# Tuning a nanobody against a DUF3558 domain-containing protein

The target, a DUF3558 domain-containing protein from Goodfellowiella coeruleoviolacea: MVTFPPAGTTLDRYYKNKAQYPAFEESEVANYPAANFDITDAKHGQCSTIVGVAKDAVFIVQASAGSDDPQYSTPCTLSAKAAEIVVNNLKGDR

The starting nanobody: EVQLVESGGGLVQPGGSLRLSCTASGMISSILAMGWYRQAPGNQRELAATIYGNGRLLYADSVKGRFTISRDKNTVYLQMNSLKPEDTAVYYCHLFAVTRSGDLRFYWGQGTQVTVSS

Predicted structure:
């Protein structure tokens, strides 16, 4: 799942509020500033990745792994990879 | 403004069933997760069941196989079967969402008492 917060949304807003989000970790995707987060611990097959693609534009991707997937305990690897694909598609559309 | 409206709690005997519902309303851009936490007396609030925006389900081990979470648009349902005294708690609807103002936040319902006693 990919969703786009309203235009004018900055990634820095989420960084400043990181204490409110479980499992929040600042990161980078395809040379763009990013963050991973989950509503629990990001160790049970689910993670979300936010990417700041412009000064005031972000997107969020959710990714899941089944309990038999090798990446079940590291699901943010999947959400970050999915986010990289989205970034590459956005670059290609420009 | 985001609001959660909960219903469906009550008192049941062990082995009984209850169905909770929660509807989210207001200025929501997208739902990232929606479901139920619970808090028994003297305990911390714990996740019972949630459904993510991508449809992934997550259950606490203590309820797996007995509880079923489902979602229809902005309403989430928790079907609770084979209820045990240890399921006695206040059940809080939770919503994790992006608002139309761009906030990424948790929201909580007021709580619904579920009591399972013989």
């Amino acid at each position: 799942m990919v969703t786009f917060p309203p235009a004018g949304t900055t990634l820095d807003r989420y960084y400043k509020n990181k204490a409110q989000y479980p499992a929040f970790e600042e990161s980078e995707v395809a040379n763009y500033p990013a963050a991973n987060f989950d509503i629990t611990d990001a160790k049970h097959g689910q993670c979300s990745t936010i990417v700041g693609v412009a000064k005031d534009a972000v997107f969020i991707v959710q990714a899941s792994a089944g309990s038999d997937d090798p990446q079940y305990s590291t699901p943010c690897t999947l959400s970050a990879k999915a986010a990289e694909i989205v970034v590459n598609n956005l670059k290609g559309d420009r | 403004e985001v609001q959660l409206v909960e219903s469906g709690g009550g008192l049941v005997q062990p082995g009984g069933s209850l169905r909770l519902s929660c509807t989210a309303s207001g200025m929501i851009s997208s739902i990232l997760a929606m479901g139920w936490y619970r808090q028994a007396p003297g305990n911390q609030r714990e996740l019972a069941a949630t459904i993510y925006g991508n449809g992934r389900l997550l259950y606490a081990d203590s309820v797996k196989g007995r509880f079923t979470i489902s979602r229809d648009k902005n309403t989430v349902y928790l079907q609770m079967n084979s209820l045990k005294p240890e399921d006695t708690a206040v059940y809080y609807c939770h919503l994790f969402a992006v608002t139309r103002s761009g906030d990424l936040r948790f929201y909580w319902g007021q709580g619904t008492q579920v009591t399972v006693s013989s």

Residues are numbered sequentially along each chain, not by an antibody scheme. Nothing here was tested in the laboratory: all structures and binding effects are computed.

The site centres on the target's strands. The nanobody's CDR2 loop meets polar target residues Asp38, Gln46, Gln62 and Ser64, while CDR1 reaches target Thr3 and Phe37. CDR3 covers target Tyr21, Phe37 and Ile39 and extends to helical Arg13 and Tyr14.

Every substitution is in the nanobody. Each variant is compared with the parent sequence, the best design up to that point.

## 1. Positions 30, 101 and 102

Glycine in place of Ser30, alanine in place of Ser101 and tyrosine in place of Gly102 are predicted to weaken binding greatly. No reliable pose emerges. Glycine lacks the hydroxyl for hydrogen bonding to target Thr3, and tyrosine may crowd CDR3, whose backbone bonded to target Arg13 and Tyr14.

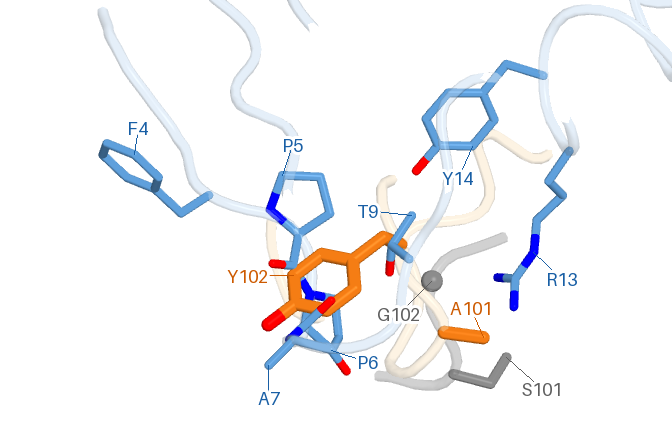
Tyr102 and Ala101 overlaid on the parent pose near target Arg13 and Tyr14, with old side chains gray, new ones orange and target residues blue. Throughout, dashed lines are the polar contacts of just the one model drawn; the text goes by what most predictions agree on, which may be fewer bonds.

## 2. Positions 57, 99 and 106

Arginine in place of Leu57, leucine in place of Thr99 and glutamate in place of Phe106 leave predicted binding about the same. Positions 57 and 99 hardly engage the target. Glu106 keeps target Pro22 but loses Ile39, which nanobody His94 now contacts, perhaps compensating.

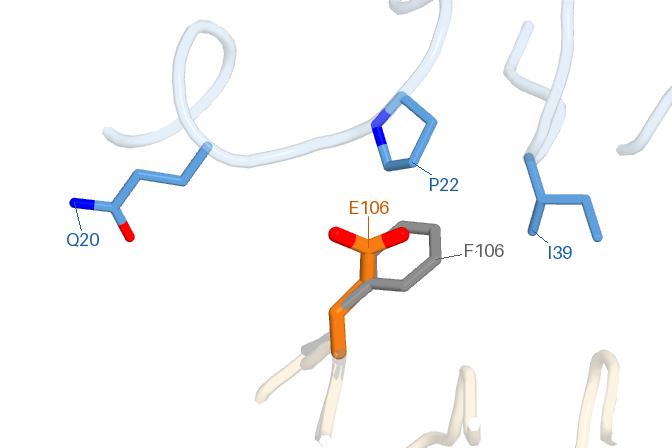
Glutamate in place of Phe106, beside target Pro22 and Ile39.

## 3. Positions 53, 101 and 106

With alanine in place of Gly53, arginine in place of Ser101 and leucine in place of Phe106, the variant is predicted to bind far worse. Its placement is uncertain. Gly53 bonded to target Gln62 through its backbone and may need glycine's flexibility, while Arg101 could repel target Arg13.

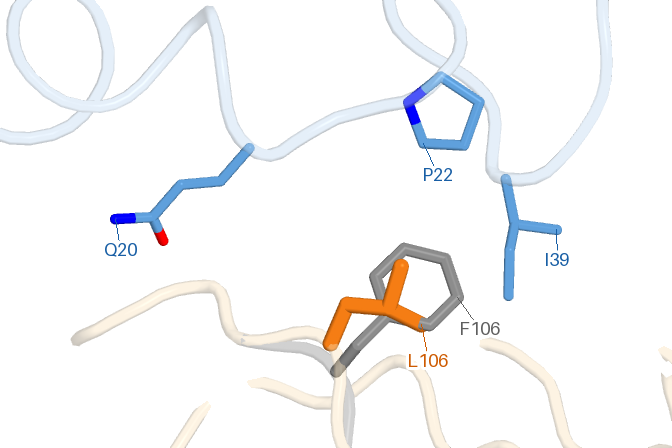
Leucine in place of Phe106, near target Pro22 and Ile39.

## 4. Positions 52, 96 and 104

Isoleucine in place of Tyr52, leucine in place of Phe96 and lysine in place of Leu104 are predicted to weaken binding sharply. The complex cannot be modelled confidently. Isoleucine cannot supply tyrosine's hydrogen bond to target Asp38. The other changes remove a ring and add a charge against target Tyr21 and Phe37, probably spoiling hydrophobic packing.

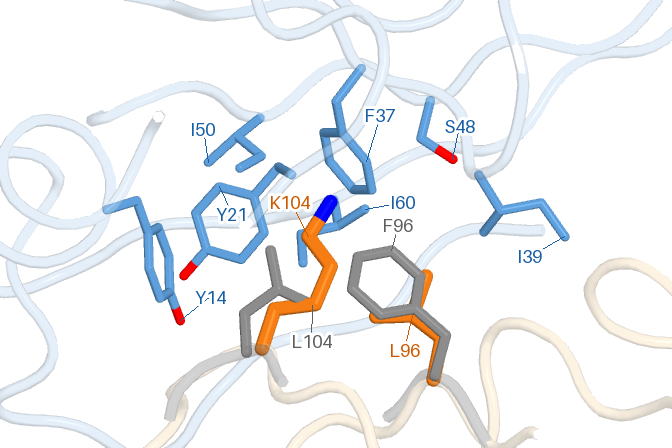
Lys104 and Leu96 overlaid on the parent pose near target Tyr21, Phe37 and Ile39.

## 5. Positions 54, 56 and 106

A variant with threonine in place of Asn54, histidine in place of Arg56 and alanine in place of Phe106 is predicted to bind better. Thr54 trades hydrogen bonds with target Gln62 and Ser64 for one with Gln46. His56 bonds to the backbone of target His44 instead of Ala65 and adds packing on Gly45, while nanobody Leu58 gains target His44. Ala106 loses steady contact, so the benefit plausibly comes from compact polar side chains fitting CDR2 against this loop. All three substitutions enter the parent sequence.

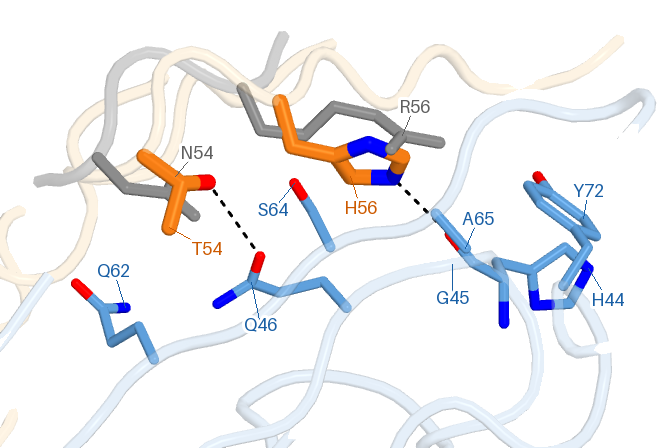
His56 and Thr54 beside target His44, Gly45, Gln46, Gln62 and Ser64.

## 6. Positions 52, 103 and 104

Tryptophan in place of Tyr52, glutamate in place of Asp103 and isoleucine in place of Leu104 are predicted to weaken binding severely. No dependable pose results, although each keeps its broad chemical class. Shape may matter for contacting target Asp38, forming the salt bridge with target Arg13, or fitting against target Phe37.

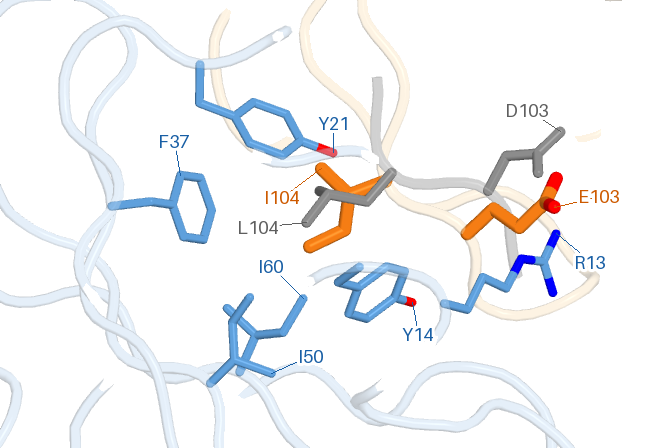
Ile104 and Glu103 overlaid on the parent pose near target Arg13, Tyr14 and Phe37.

## 7. Positions 29, 54 and 106

Given phenylalanine in place of Ser29, asparagine in place of Thr54 and phenylalanine in place of Ala106, the nanobody is predicted to bind worse. Yet Phe29 gains target Phe4, Pro5 and Pro6, Asn54 regains its backbone bond to target Gln62, and Phe106 recovers target Pro22 and Ile39. His56 loses target Gly45 and Leu104 loses target Ile60, but the contacts do not clearly explain the decline.

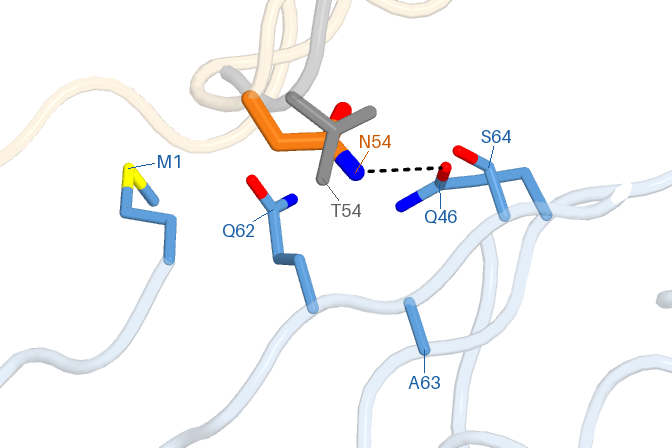
Asparagine in place of Thr54, near target Gln46 and Gln62.

## 8. Positions 56, 99 and 101

Glutamine in place of His56, valine in place of Thr99 and glutamate in place of Ser101 are predicted to weaken binding greatly. Gln56 gives up target His44, Gly45 and Gln46, bonding to the Ala65 backbone instead, which suggests the ring fitted better. Val99 makes no lasting contact. Glu101 loses the backbone bond to target Arg13 and forms no salt bridge.

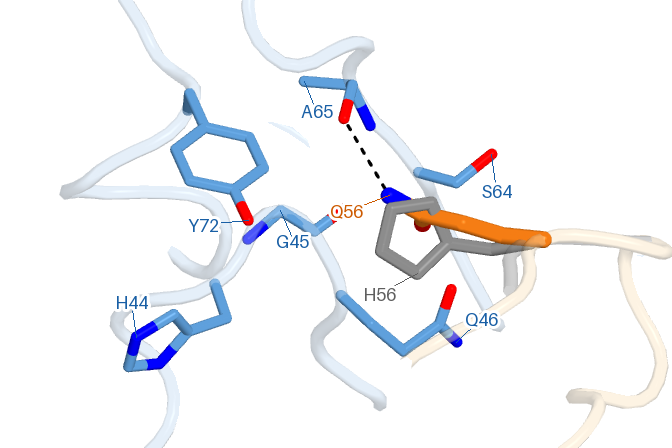
Glutamine in place of His56, among target His44, Gln46, Ser64 and Ala65.

## 9. Positions 56, 100 and 102

Combining threonine in place of His56, glutamate in place of Arg100 and isoleucine in place of Gly102 is predicted to weaken binding substantially. Thr56 bonds to target Ser64 but seems too short to reach target His44, which Leu58 also loses. Glu100 stays clear of the target. Ile102 packs on target Gly8 and Thr9, while CDR3's backbone bonds to target Arg13 and Tyr14 disappear.

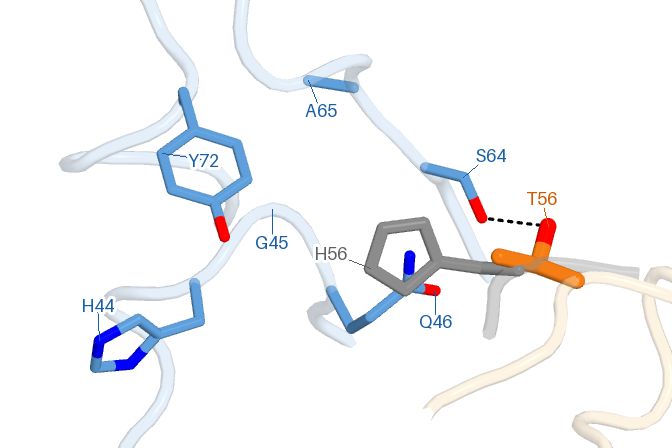
Threonine in place of His56, near target His44, Gln46 and Ser64.

## 10. Positions 33, 53 and 102

With leucine in place of Ala33, serine in place of Gly53 and methionine in place of Gly102, the design is predicted to bind much worse. Its position is unresolved. Ala33 only grazed target Ile39, and Gly53 target Met1 and Gln62, but light contact need not mean room for larger side chains.

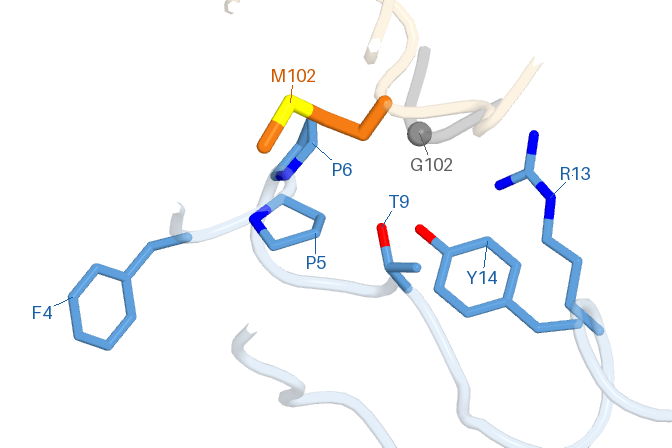
Met102 overlaid on the parent pose near target Pro6, Arg13 and Tyr14.

## 11. Positions 29, 54 and 106

Phenylalanine in place of Ser29, asparagine in place of Thr54 and glutamate in place of Ala106 are predicted to weaken binding drastically. No convincing pose is found. Only position 106 differs from variant 7, so glutamate fares worse than phenylalanine here, perhaps because target Pro22 and Ile39 are nonpolar. Its tolerance in variant 2 suggests context matters.

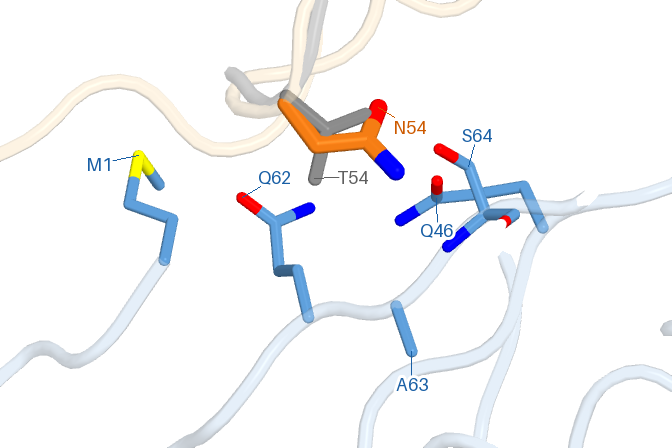
Asn54 overlaid on the parent pose near target Gln46, Gln62 and Ser64.

## 12. Positions 31, 32 and 102

The variant carrying threonine in place of Ile31, tyrosine in place of Leu32 and glutamate in place of Gly102 is predicted to bind worse. Thr31 remains peripheral, and Tyr32 merely preserves leucine's contacts with target Gln62. Glu102 loses the backbone bond to target Tyr14, and Phe96 loses target Phe37. Gains in CDR2, including a bond from Tyr52 to target Thr40, apparently do not compensate.

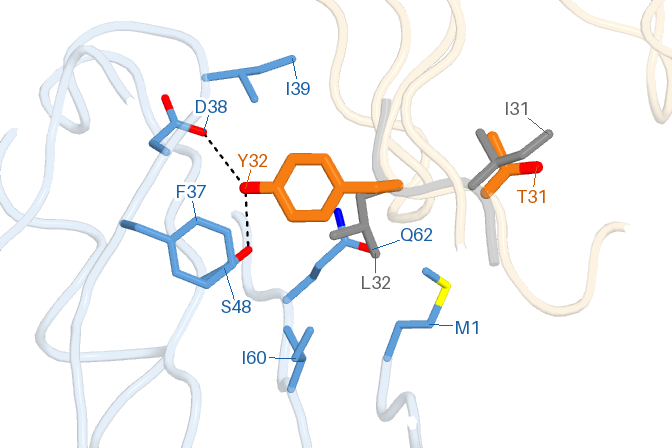
Tyr32 and Thr31 near target Met1, Ile60 and Gln62.

## 13. Positions 30, 53 and 54

Histidine in place of Ser30, glutamine in place of Gly53 and serine in place of Thr54 are predicted to weaken binding heavily. His30 packs on target Thr3 without serine's hydrogen bond, and Gln53 rests against target Met1. Ser54 loses target Gln46 and Gln62, suggesting that threonine's methyl group helps seat it.

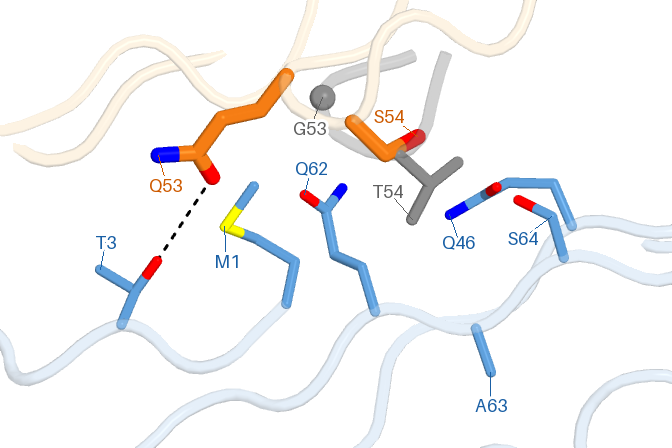
Ser54 and Gln53 near target Met1, Gln46, Gln62 and Ser64.

## 14. Positions 32, 52 and 102

Phenylalanine in place of Leu32, arginine in place of Tyr52 and valine in place of Gly102 are predicted to strengthen binding. Phe32 loses the backbone bond to target Gln62 but packs across Thr3, Ile60 and Gln62. Arg52 turns the hydrogen bond with target Asp38 into a salt bridge, bonds to Thr40 and retains packing on Ile39 and Gln46. Val102 only brushes target Pro6. CDR3 loses contacts much as in variant 12, so broader packing and charge pairing plausibly outweigh those losses. This becomes the parent sequence.

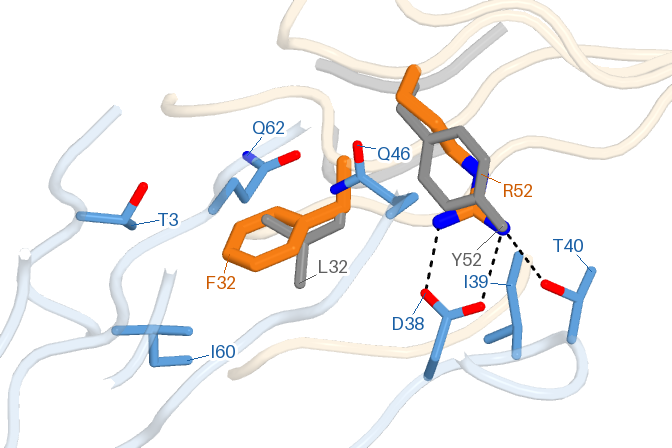
Arg52 and Phe32 beside target Thr3, Asp38, Thr40, Ile60 and Gln62.

## 15. Positions 32, 52 and 104

With leucine in place of Phe32, lysine in place of Arg52 and isoleucine in place of Leu104, the nanobody is predicted to bind far worse. No trustworthy pose remains. Lysine keeps the charge but lacks arginine's broad guanidinium group, which may be needed to span target Asp38 and Thr40. The other changes could loosen packing on target Ile60 and Phe37.

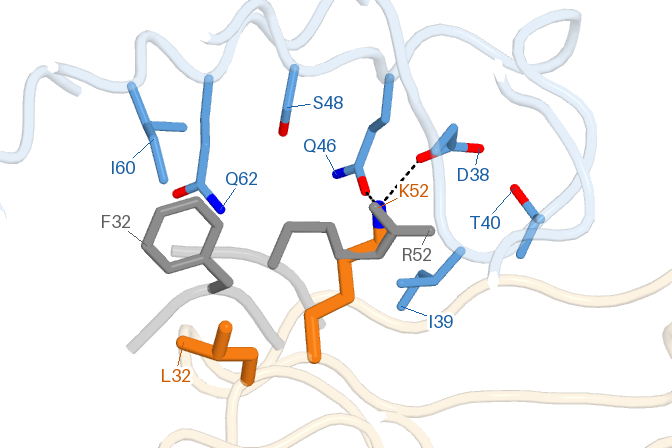
Lys52 and Leu32 near target Asp38, Thr40, Ile60 and Gln62.

## 16. Positions 52, 96 and 102

Lysine in place of Arg52, isoleucine in place of Phe96 and isoleucine in place of Val102 are predicted to weaken binding greatly. The binding arrangement is again uncertain. Lysine is a recurring suspect, but removing the ring that packed on target Tyr21 and Ile39 could matter as much.

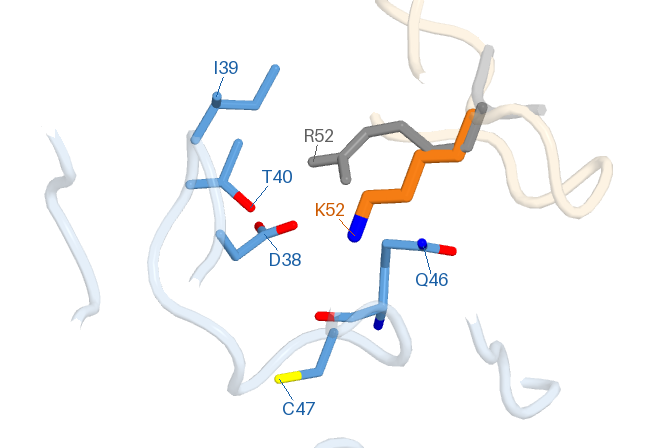
Lys52 overlaid on the parent pose near target Asp38, Ile39 and Thr40.

## What the predictions favor

The best design is variant 14: EVQLVESGGGLVQPGGSLRLSCTASGMISSIFAMGWYRQAPGNQRELAATIRGTGHLLYADSVKGRFTISRDKNTVYLQMNSLKPEDTAVYYCHLFAVTRSVDLRAYWGQGTQVTVSS

It carries Phe32, Arg52, Thr54, His56, Val102 and Ala106, has a confidently modelled interface, and is predicted to bind far better than the start.

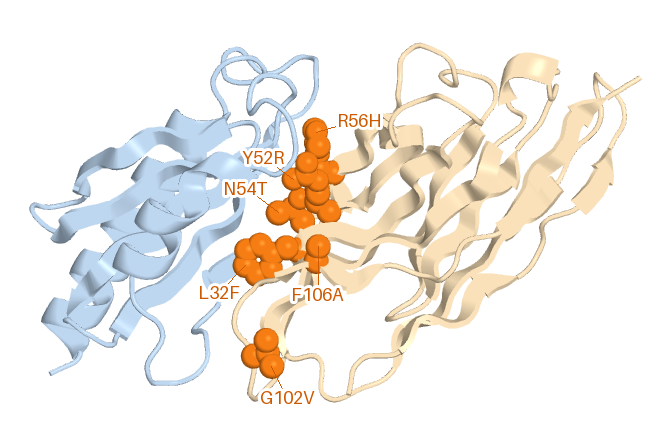
The final complex, with the target pale blue, the nanobody pale orange and changed side chains as orange spheres.

Because substitutions came in groups, individual preferences are inferences. In CDR2, the predictions favor arginine at 52 for target Asp38 and Thr40, threonine at 54 for target Gln46 and Ser64, and histidine at 56, supported by Leu58, for the target's His44 loop. In CDR1, they favor serine at 30 bonding to target Thr3 and phenylalanine at 32 covering target Ile60 and Gln62. In CDR3, they favor Phe96 and Leu104 against target Tyr21, Ile39 and Phe37, and Asp103 paired with target Arg13. Position 106 need not touch the target.

The predictions argue against replacing Gly53 or Ser101, although valine can replace Gly102. They also discourage assuming that similar side chains are interchangeable: every variant with lysine at 52, serine at 54 or isoleucine at 104 is predicted to bind far worse.